Designing an antibody against a thioredoxin-like protein

The binder covers a short helix and the neighbouring loops of its target, a thioredoxin-like fold domain-containing protein from Acidobacteriota. All structures and changes in binding here are computed, not measured.

Target: MAVSVIEILGSGCPHCYETFRVVRHVVDEAKLACRLDKVESLERMADLGVVSTPAIAFDGKVVFSGRIPKSEEVRRLLGLV

Starting antibody Fv: VH: DVQLQESGPSLVKPSQTLSLTCSVTGDSSSIQFWSWIRKFPGNRLEYMGYVSKSGSTYYNPSLKSRISITRDTSKNQYYLDLNSVTTEDTATYYCANDRLDYWGQGTLVTVSA VL: DIVLTQSPATLSVTPGNSVSLSCRASQSVGKNLHWYQQKSHESPRLLIKAASTLMSGIPSRFSGSGSGTDFTLSINSVETEDFGMYFCQQSFSSPLTFGGGTKLEIK

Predicted starting complex, target first:
Amino acid sequence: MAVSVIEILGSGCPHCYETFRVVRHVVDEAKLACRLDKVESLERMADLGVVSTPAIAFDGKVVFSGRIPKSEEVRRLLGLV
Amino acid sequence: DVQLQESGPSLVKPSQTLSLTCSVTGDSSSIQFWSWIRKFPGNRLEYMGYVSKSGSTYYNPSLKSRISITRDTSKNQYYLDLNSVTTEDTATYYCANDRLDYWGQGTLVTVSA
Amino acid sequence: DIVLTQSPATLSVTPGNSVSLSCRASQSVGKNLHWYQQKSHESPRLLIKAASTLMSGIPSRFSGSGSGTDFTLSINSVETEDFGMYFCQQSFSSPLTFGGGTKLEIK
């Protein structure tokens, strides 16, 4: 059940950029073969039911939102720990 | 269906705060974000920012130090505050939903001494 | 900011003729380009989303095409109700931006 696509959702705010950096670091460190996208489209955020930003979606399902995650939290969400 | 309506003063003096309300009626249960857009004389449109149901905000960097967008979900109302206005802020102000397919009728705000 | 350049600024047409309106983006927006109509004293009306998807209730004489940086709105057999302003809008990158508009007027 490997994640194919990770979306970091939110308009270009500092918290959204930092969330992207944290997730990219974990993905790179673990050498995961998934696509990581930064998404600023309100339509896409609405389609996924995002209510708080920044948000993280795995294969179109929101798994985290409302703040910058710690690296440990991202590893747990990806099943790395 | 959903309907949006802007309300607030039509005349604001320079250096004051422009305050507008977006009142939402109808079925808005599927809408997650609420936007403010303005149209200047000469037909230039500017996206100003949004607020989400949970209170997350985005502000256009051109306005970031002067703009605040808030909400009262119990009243289904969304508010725009624009501080320290000048005559260059004269525009028609619209509220809209996240997909920008529902718009209010717009309200003209004139900034004049 | 992504700049959207619309041309022509004004387009004069006799009803019954067909027209094309151009929107060019300063960088790729993929298909995240939308078209609005605004008539005098009205709010903008979304005509076409995602470059080519016609919104419900919009006449089939309207169509959109393009992706990346070059987009076209086409109106086949313009009717008198079609006169007004047309704007493109991108939703790819914040801030959301609009084109400067094309005025469609009677010749």

Residues are numbered sequentially along each chain. Each design is built on the running best, initially the starting antibody, and compared with it.

Design 1. Does the binder bind better with heavy-chain Q to Y at position 32 and F to L at 33, plus light-chain S to D at 93? Prediction: no, far worse. In CDR-H1, Q32 grazes target V50 and V51, while F33 rests against target L42, M45, V50 and T53. In CDR-L3, S93 brushes target E40. The variant has no reliable pose. Leucine may cover the hydrophobic patch less fully, and aspartate may repel E40.

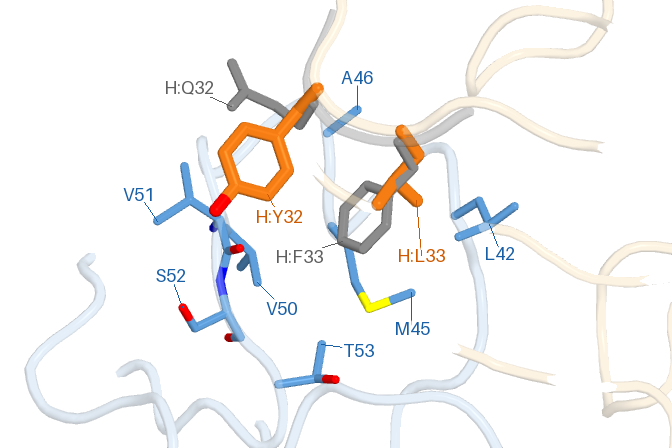
Heavy-chain F to L at 33 and Q to Y at 32, overlaid on the earlier pose near target L42, M45 and V50, with old side chains gray, new ones orange and target residues blue. Here and below, any dashes link polar atoms that lie close in one sampled model; the description keeps to bonds found in a majority of the models.

Design 2. Is binding better or worse with heavy-chain S to F at position 52 and S to R at 54, plus light-chain G to F at 30? Prediction: worse. Both CDR-H2 serines hydrogen-bond to the backbone of target V51, and S54 also bonds to target S52. G30, in CDR-L1, makes no lasting contact. The variant cannot be placed with confidence, and the contacts do not reveal which mutation is responsible.

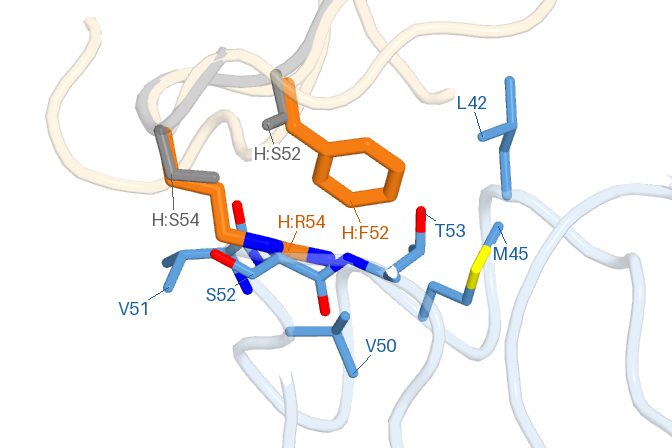
Heavy-chain S to R at 54 and S to F at 52, overlaid on the earlier pose near target V50 through T53.

Design 3. What is the verdict on heavy-chain Y to P at position 50, Y to I at 58 and D to E at 98? Prediction: unfavorable, with much weaker binding. In CDR-H2, Y50 hydrogen-bonds to target S11 and touches L42, and Y58 leans on the same serine. D98, in CDR-H3, meets target A46. No dependable complex emerges. Losing both rings and a bonding hydroxyl is a plausible cause, and proline may distort the strand.

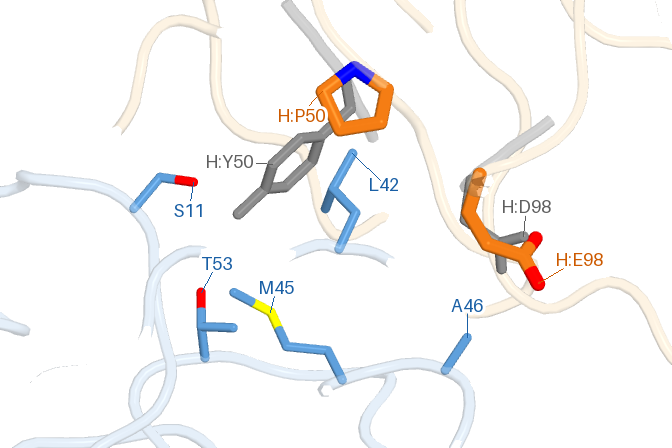
Heavy-chain Y to P at 50 and D to E at 98, with target S11, L42 and A46.

Design 4. Do heavy-chain D to Y at position 98 and light-chain S to N at 91 strengthen binding? Prediction: no, it gets much weaker. D98 sits against target A46, while S91, in CDR-L3, skims target E40 and S41. The new arrangement is uncertain. Tyrosine may be too bulky beside the helix, but the mutations cannot be judged separately.

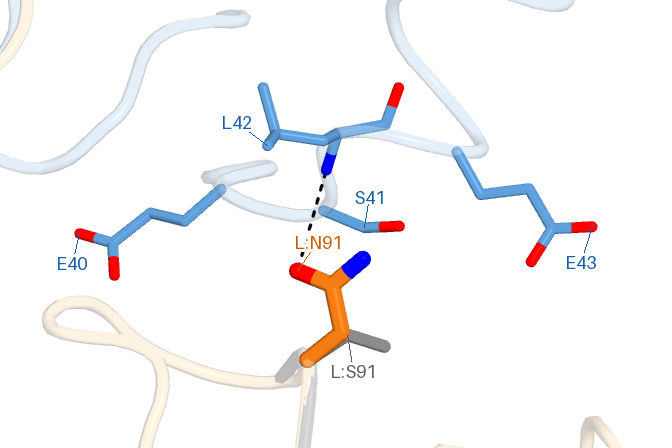
Light-chain S to N at 91, with target E40 through E43.

Design 5. Say we introduce heavy-chain Q to F at position 32 and R to H at 99, plus light-chain S to H at 91. Gain, loss or no real change? Prediction: a large loss. Q32 and S91 touch the target only lightly, but R99, in CDR-H3, forms a salt bridge with target D47. The model finds no convincing pose. Histidine, shorter and mostly uncharged, probably cannot sustain that bridge.

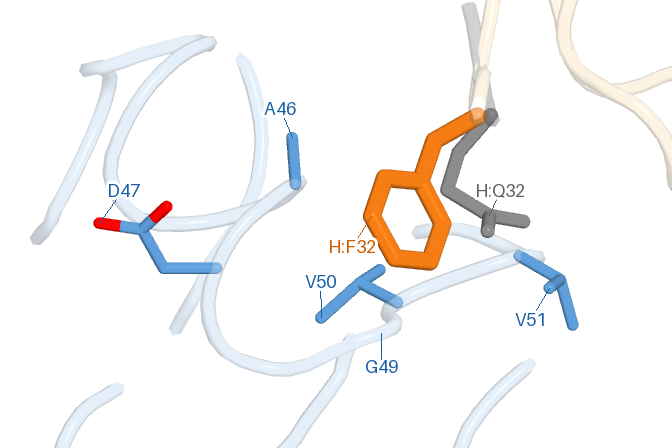
Heavy-chain Q to F at 32, overlaid on the earlier pose near target G49, V50 and V51.

Design 6. Tighter or looser binding after heavy-chain S to R at position 54 and light-chain S to G at 91? Prediction: tighter. Serine 54's hydrogen bonds to target V51 and S52 give way to a backbone-to-backbone bond with V51, against which arginine also packs. G91 stays in faint contact with target E40 and S41, now adding L42, and heavy-chain S56 settles against target S52. Arginine's long hydrocarbon stem may suit the valine, though the credit is shared. Both mutations enter the running best.

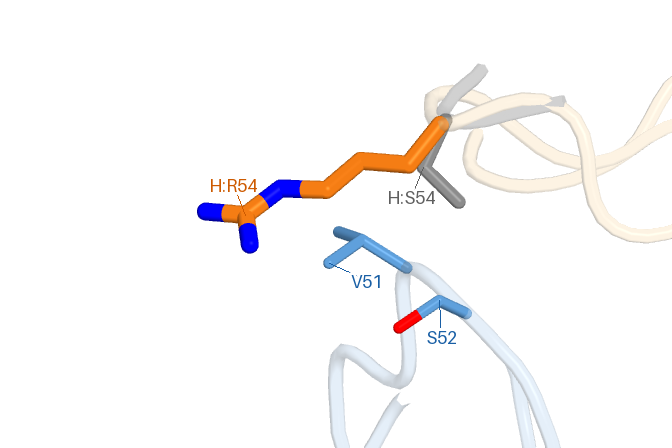
Heavy-chain S to R at 54, with target V51 and S52.

Design 7. Does the binder bind better with heavy-chain F to P at position 33 and S to I at 56? Prediction: no, far worse. F33 covers the patch around target L42 and M45. S56, in CDR-H2, lies against target S52 and T53 and bonds to the latter's backbone. The variant's placement is unresolved. Proline removes a broad hydrophobic face, and branched isoleucine may crowd the target loop.

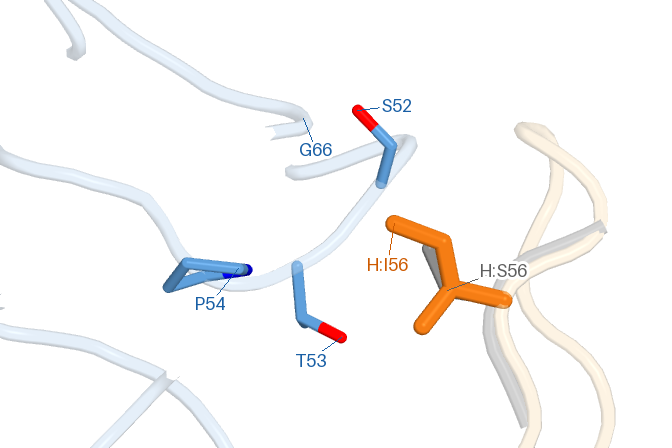
Heavy-chain S to I at 56, overlaid on the earlier pose near target S52, T53 and P54.

Design 8. Would a variant with heavy-chain R to F at position 99, plus light-chain F to R at 92 and S to E at 93, bind better or worse? Prediction: worse, by a wide margin. R99 pairs with target D47, while F92 and S93 in CDR-L3 just reach target E40. No trustworthy pose results. Phenylalanine cannot form a salt bridge, and glutamate may bring an unwelcome charge near E40.

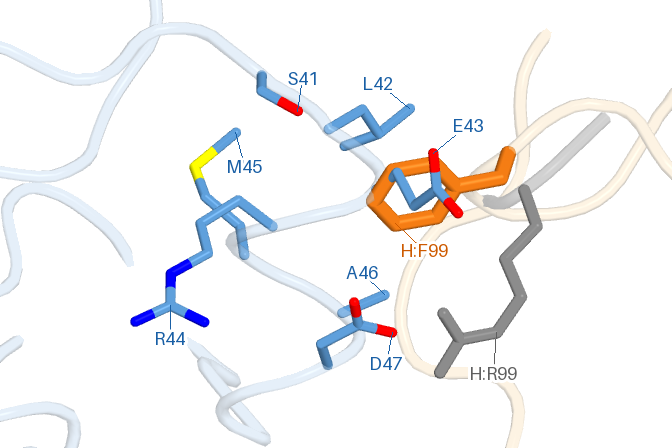
Heavy-chain R to F at 99, overlaid on the earlier pose near target E43, A46 and D47.

Design 9. What is the verdict on heavy-chain S to F at position 52 and light-chain G to N at 91? Prediction: favorable, with stronger binding. F52 trades serine's backbone bond for packing along target V50 through T53. Where glycine hardly made contact, N91 hydrogen-bonds with target S41 and the L42 backbone. Heavy-chain Y47 and light-chain L96 close onto L42, although heavy-chain F33 loses V50, R54 its backbone bond and S56 its packing on target S52. A ring on the valine-rich loop and an amide at the helix's start plausibly outweigh those losses. Both mutations featured in designs 2 or 4, so context matters. Both are carried forward.

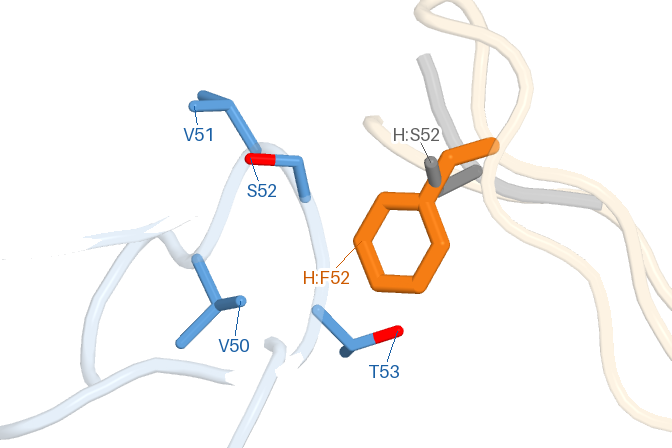
Heavy-chain S to F at 52, with target V50 through T53.

Design 10. Do heavy-chain R to T at position 99 and light-chain F to Y at 92 strengthen binding? Prediction: no, it weakens greatly. R99 lies along target A46 and D47 and bridges to the aspartate, whereas F92 only skirts target E40 and S41. The complex is not confidently modelled. Since the other change merely adds a peripheral hydroxyl, losing arginine is the likelier cause.

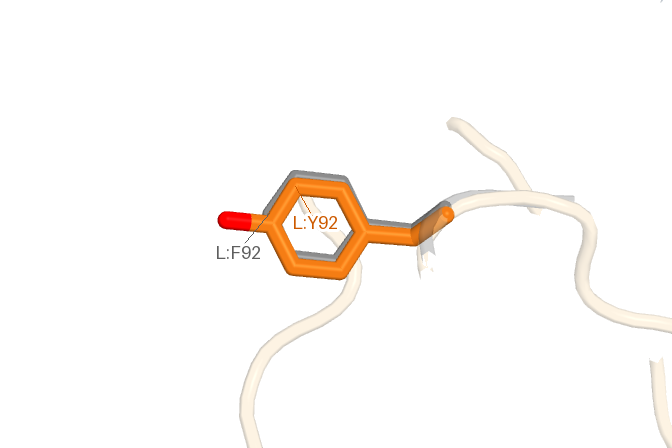
Light-chain F to Y at 92, overlaid on the earlier pose, with no target residue close enough to draw.

Design 11. Say we introduce heavy-chain R to S at position 99, plus light-chain N to H at 32 and N to S at 91. Gain, loss or no real change? Prediction: a large loss. R99 supplies the bridge to target D47, N91 bonds with target S41 and L42, and N32 in CDR-L1 grazes S41. No clear binding mode remains. Serine probably lacks the reach for either arginine's or asparagine's role.

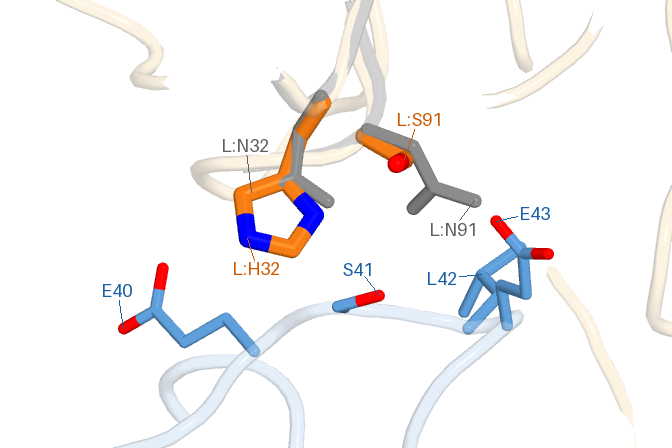
Light-chain N to S at 91 and N to H at 32, overlaid on the earlier pose near target E40 through E43.

Design 12. Tighter or looser binding after heavy-chain F to H at position 33 and light-chain N to G at 91? Prediction: much looser. F33 covers target L42 and M45, and N91 holds target S41 and L42. The variant's pose is unreliable. Glycine gives up the amide but was tolerated in design 6, which casts suspicion on polar histidine against the hydrophobic patch.

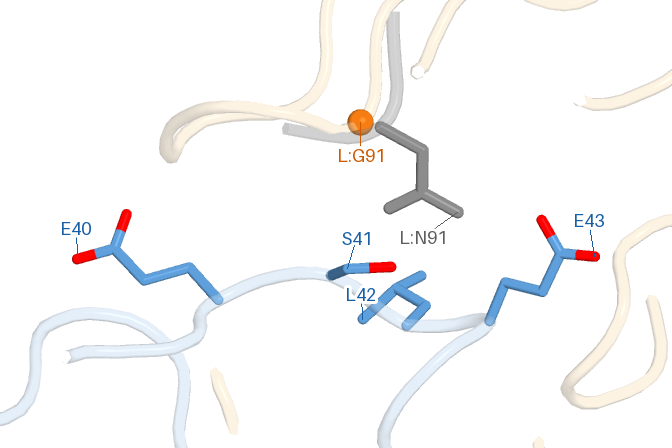
Light-chain N to G at 91, overlaid on the earlier pose near target S41 and L42.

Design 13. Does the binder bind better with heavy-chain S to L at position 56 and light-chain S to Y at 94? Prediction: no, far worse. S56 bonds to the backbone of target T53. S94, in CDR-L3, nestles against target S11 and E40, bonding to E40 through its own backbone. The model cannot settle on a complex. Either site may be too cramped for the larger side chain.

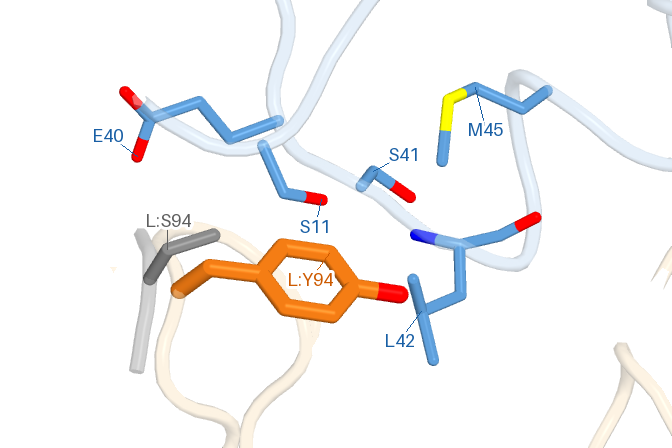
Light-chain S to Y at 94, overlaid on the earlier pose near target S11 and E40.

Design 14. Is binding better or worse with heavy-chain S to I at position 56 and D to F at 98, plus light-chain N to D at 91? Prediction: much worse. These positions meet target T53, A46 and the S41–L42 pair, respectively. The variant has no credible placement. Bulk at 56 and 98 may again interfere, while aspartate loses asparagine's side-chain hydrogen-bond donor and adds negative charge near target E40 and E43.

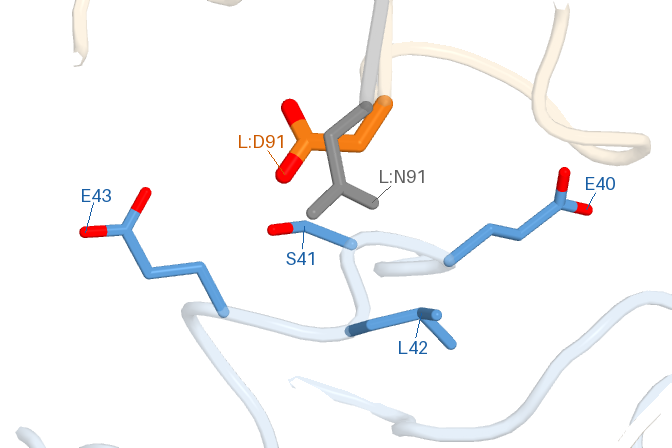
Light-chain N to D at 91, overlaid on the earlier pose near target E40 through E43.

Design 15. What is the verdict on heavy-chain Y to N at position 58, plus light-chain N to M at 91 and S to N at 93? Prediction: unfavorable, with far weaker binding. Y58 rests on target S11, N91 bonds with target S41 and L42, and S93 is marginal at target E40. The resulting geometry is uncertain. Losing the ring at 58 or the amide at 91 could each be costly.

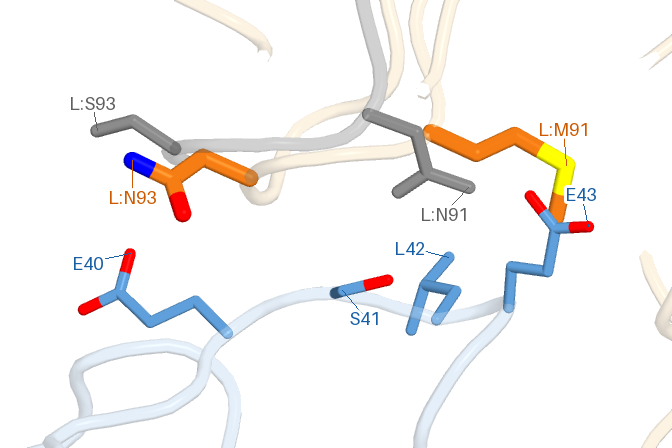
Light-chain N to M at 91 and S to N at 93, with target E40 through E43.

Design 16. Do heavy-chain S to G at position 56, plus light-chain N to R at 32 and S to R at 93, strengthen binding? Prediction: yes, they do. Glycine gives up the bond to target T53, so that bond appears dispensable. R32 turns a glancing contact with target S41 into packing and a hydrogen bond, while R93 still only brushes target E40. Light-chain H34 gains a bond to target E43, N91 another to S41, and heavy-chain Q32 reaches target G49. Heavy-chain Y50 and R99 lose packing on target M45 and D47, respectively. Added positive charge may suit this acidic stretch, though no mutation is isolated. All three join the running best.

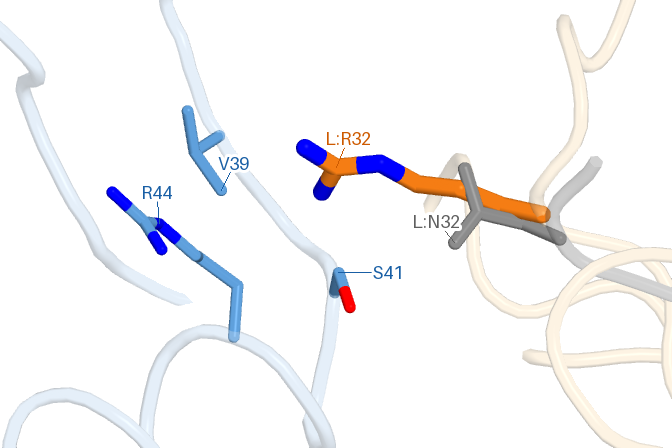
Light-chain N to R at 32, with target V39, S41 and R44.

Design 17. Say we introduce heavy-chain F to L at position 52 and light-chain S to D at 94. Gain, loss or no real change? Prediction: a large loss. Leucine keeps phenylalanine's contacts with target V51 through T53 but misses V50. D94, like serine, bonds with target S11 and E40, and it adds the G12 backbone, but its negative charge lies close to E40. Light-chain N91 gains packing on target L42 yet loses its bonds to S41, and H34 loses its bond to E43. Repulsion and reduced hydrophobic cover probably outweigh the new contacts.

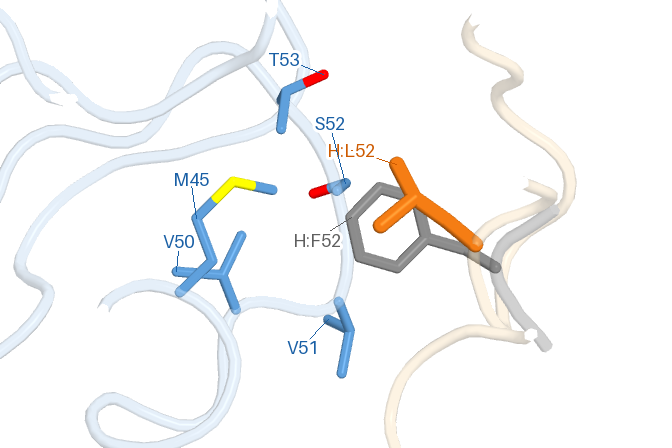
Heavy-chain F to L at 52, with target M45 and V50 through T53.

Design 16 is the overall best, with a confidently modelled interface and predicted binding far better than the start's. It carries heavy-chain F52, R54 and G56 and light-chain R32, N91 and R93.

Final antibody: VH: DVQLQESGPSLVKPSQTLSLTCSVTGDSSSIQFWSWIRKFPGNRLEYMGYVFKRGGTYYNPSLKSRISITRDTSKNQYYLDLNSVTTEDTATYYCANDRLDYWGQGTLVTVSA VL: DIVLTQSPATLSVTPGNSVSLSCRASQSVGKRLHWYQQKSHESPRLLIKAASTLMSGIPSRFSGSGSGTDFTLSINSVETEDFGMYFCQQNFRSPLTFGGGTKLEIK

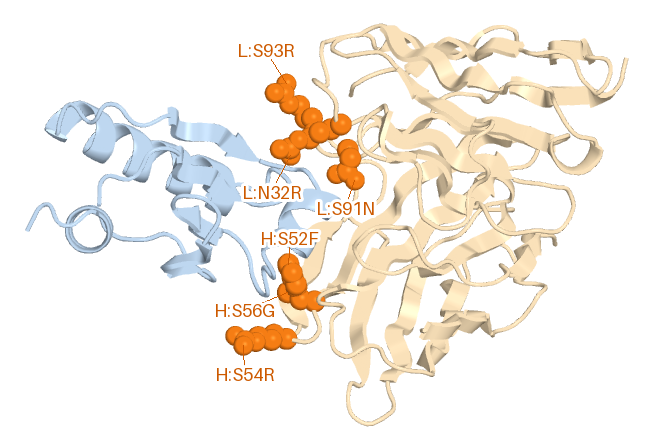
The final complex, with the target pale blue, the binder pale orange and side chains that differ from the start as orange spheres.

Every design combines mutations, so preferences at single positions are inferences. The predictions favor hydrophobic cover for target L42 and M45, centred on heavy-chain F33 and supported at L42 by heavy-chain Y47 and Y50 and light-chain L96. They favor an aromatic ring at heavy-chain 52 along target V50 through T53, arginine at 54 against V51, and tyrosines at 50 and 58 around target S11.

The target's polar, acidic side appears to want hydrogen-bond donors and positive charge. Heavy-chain R99 pairs with D47, light-chain framework K49 and CDR-L1 H34 meet E43, and light-chain R32 and N91 hold S41. Small residues are favored at heavy-chain 56 and light-chain 94. The predictions argue against replacing heavy-chain F33 or R99, putting large rings at heavy-chain 98 or bulky side chains at 56, and placing acidic residues at light-chain 91, 93 or 94, near target E40.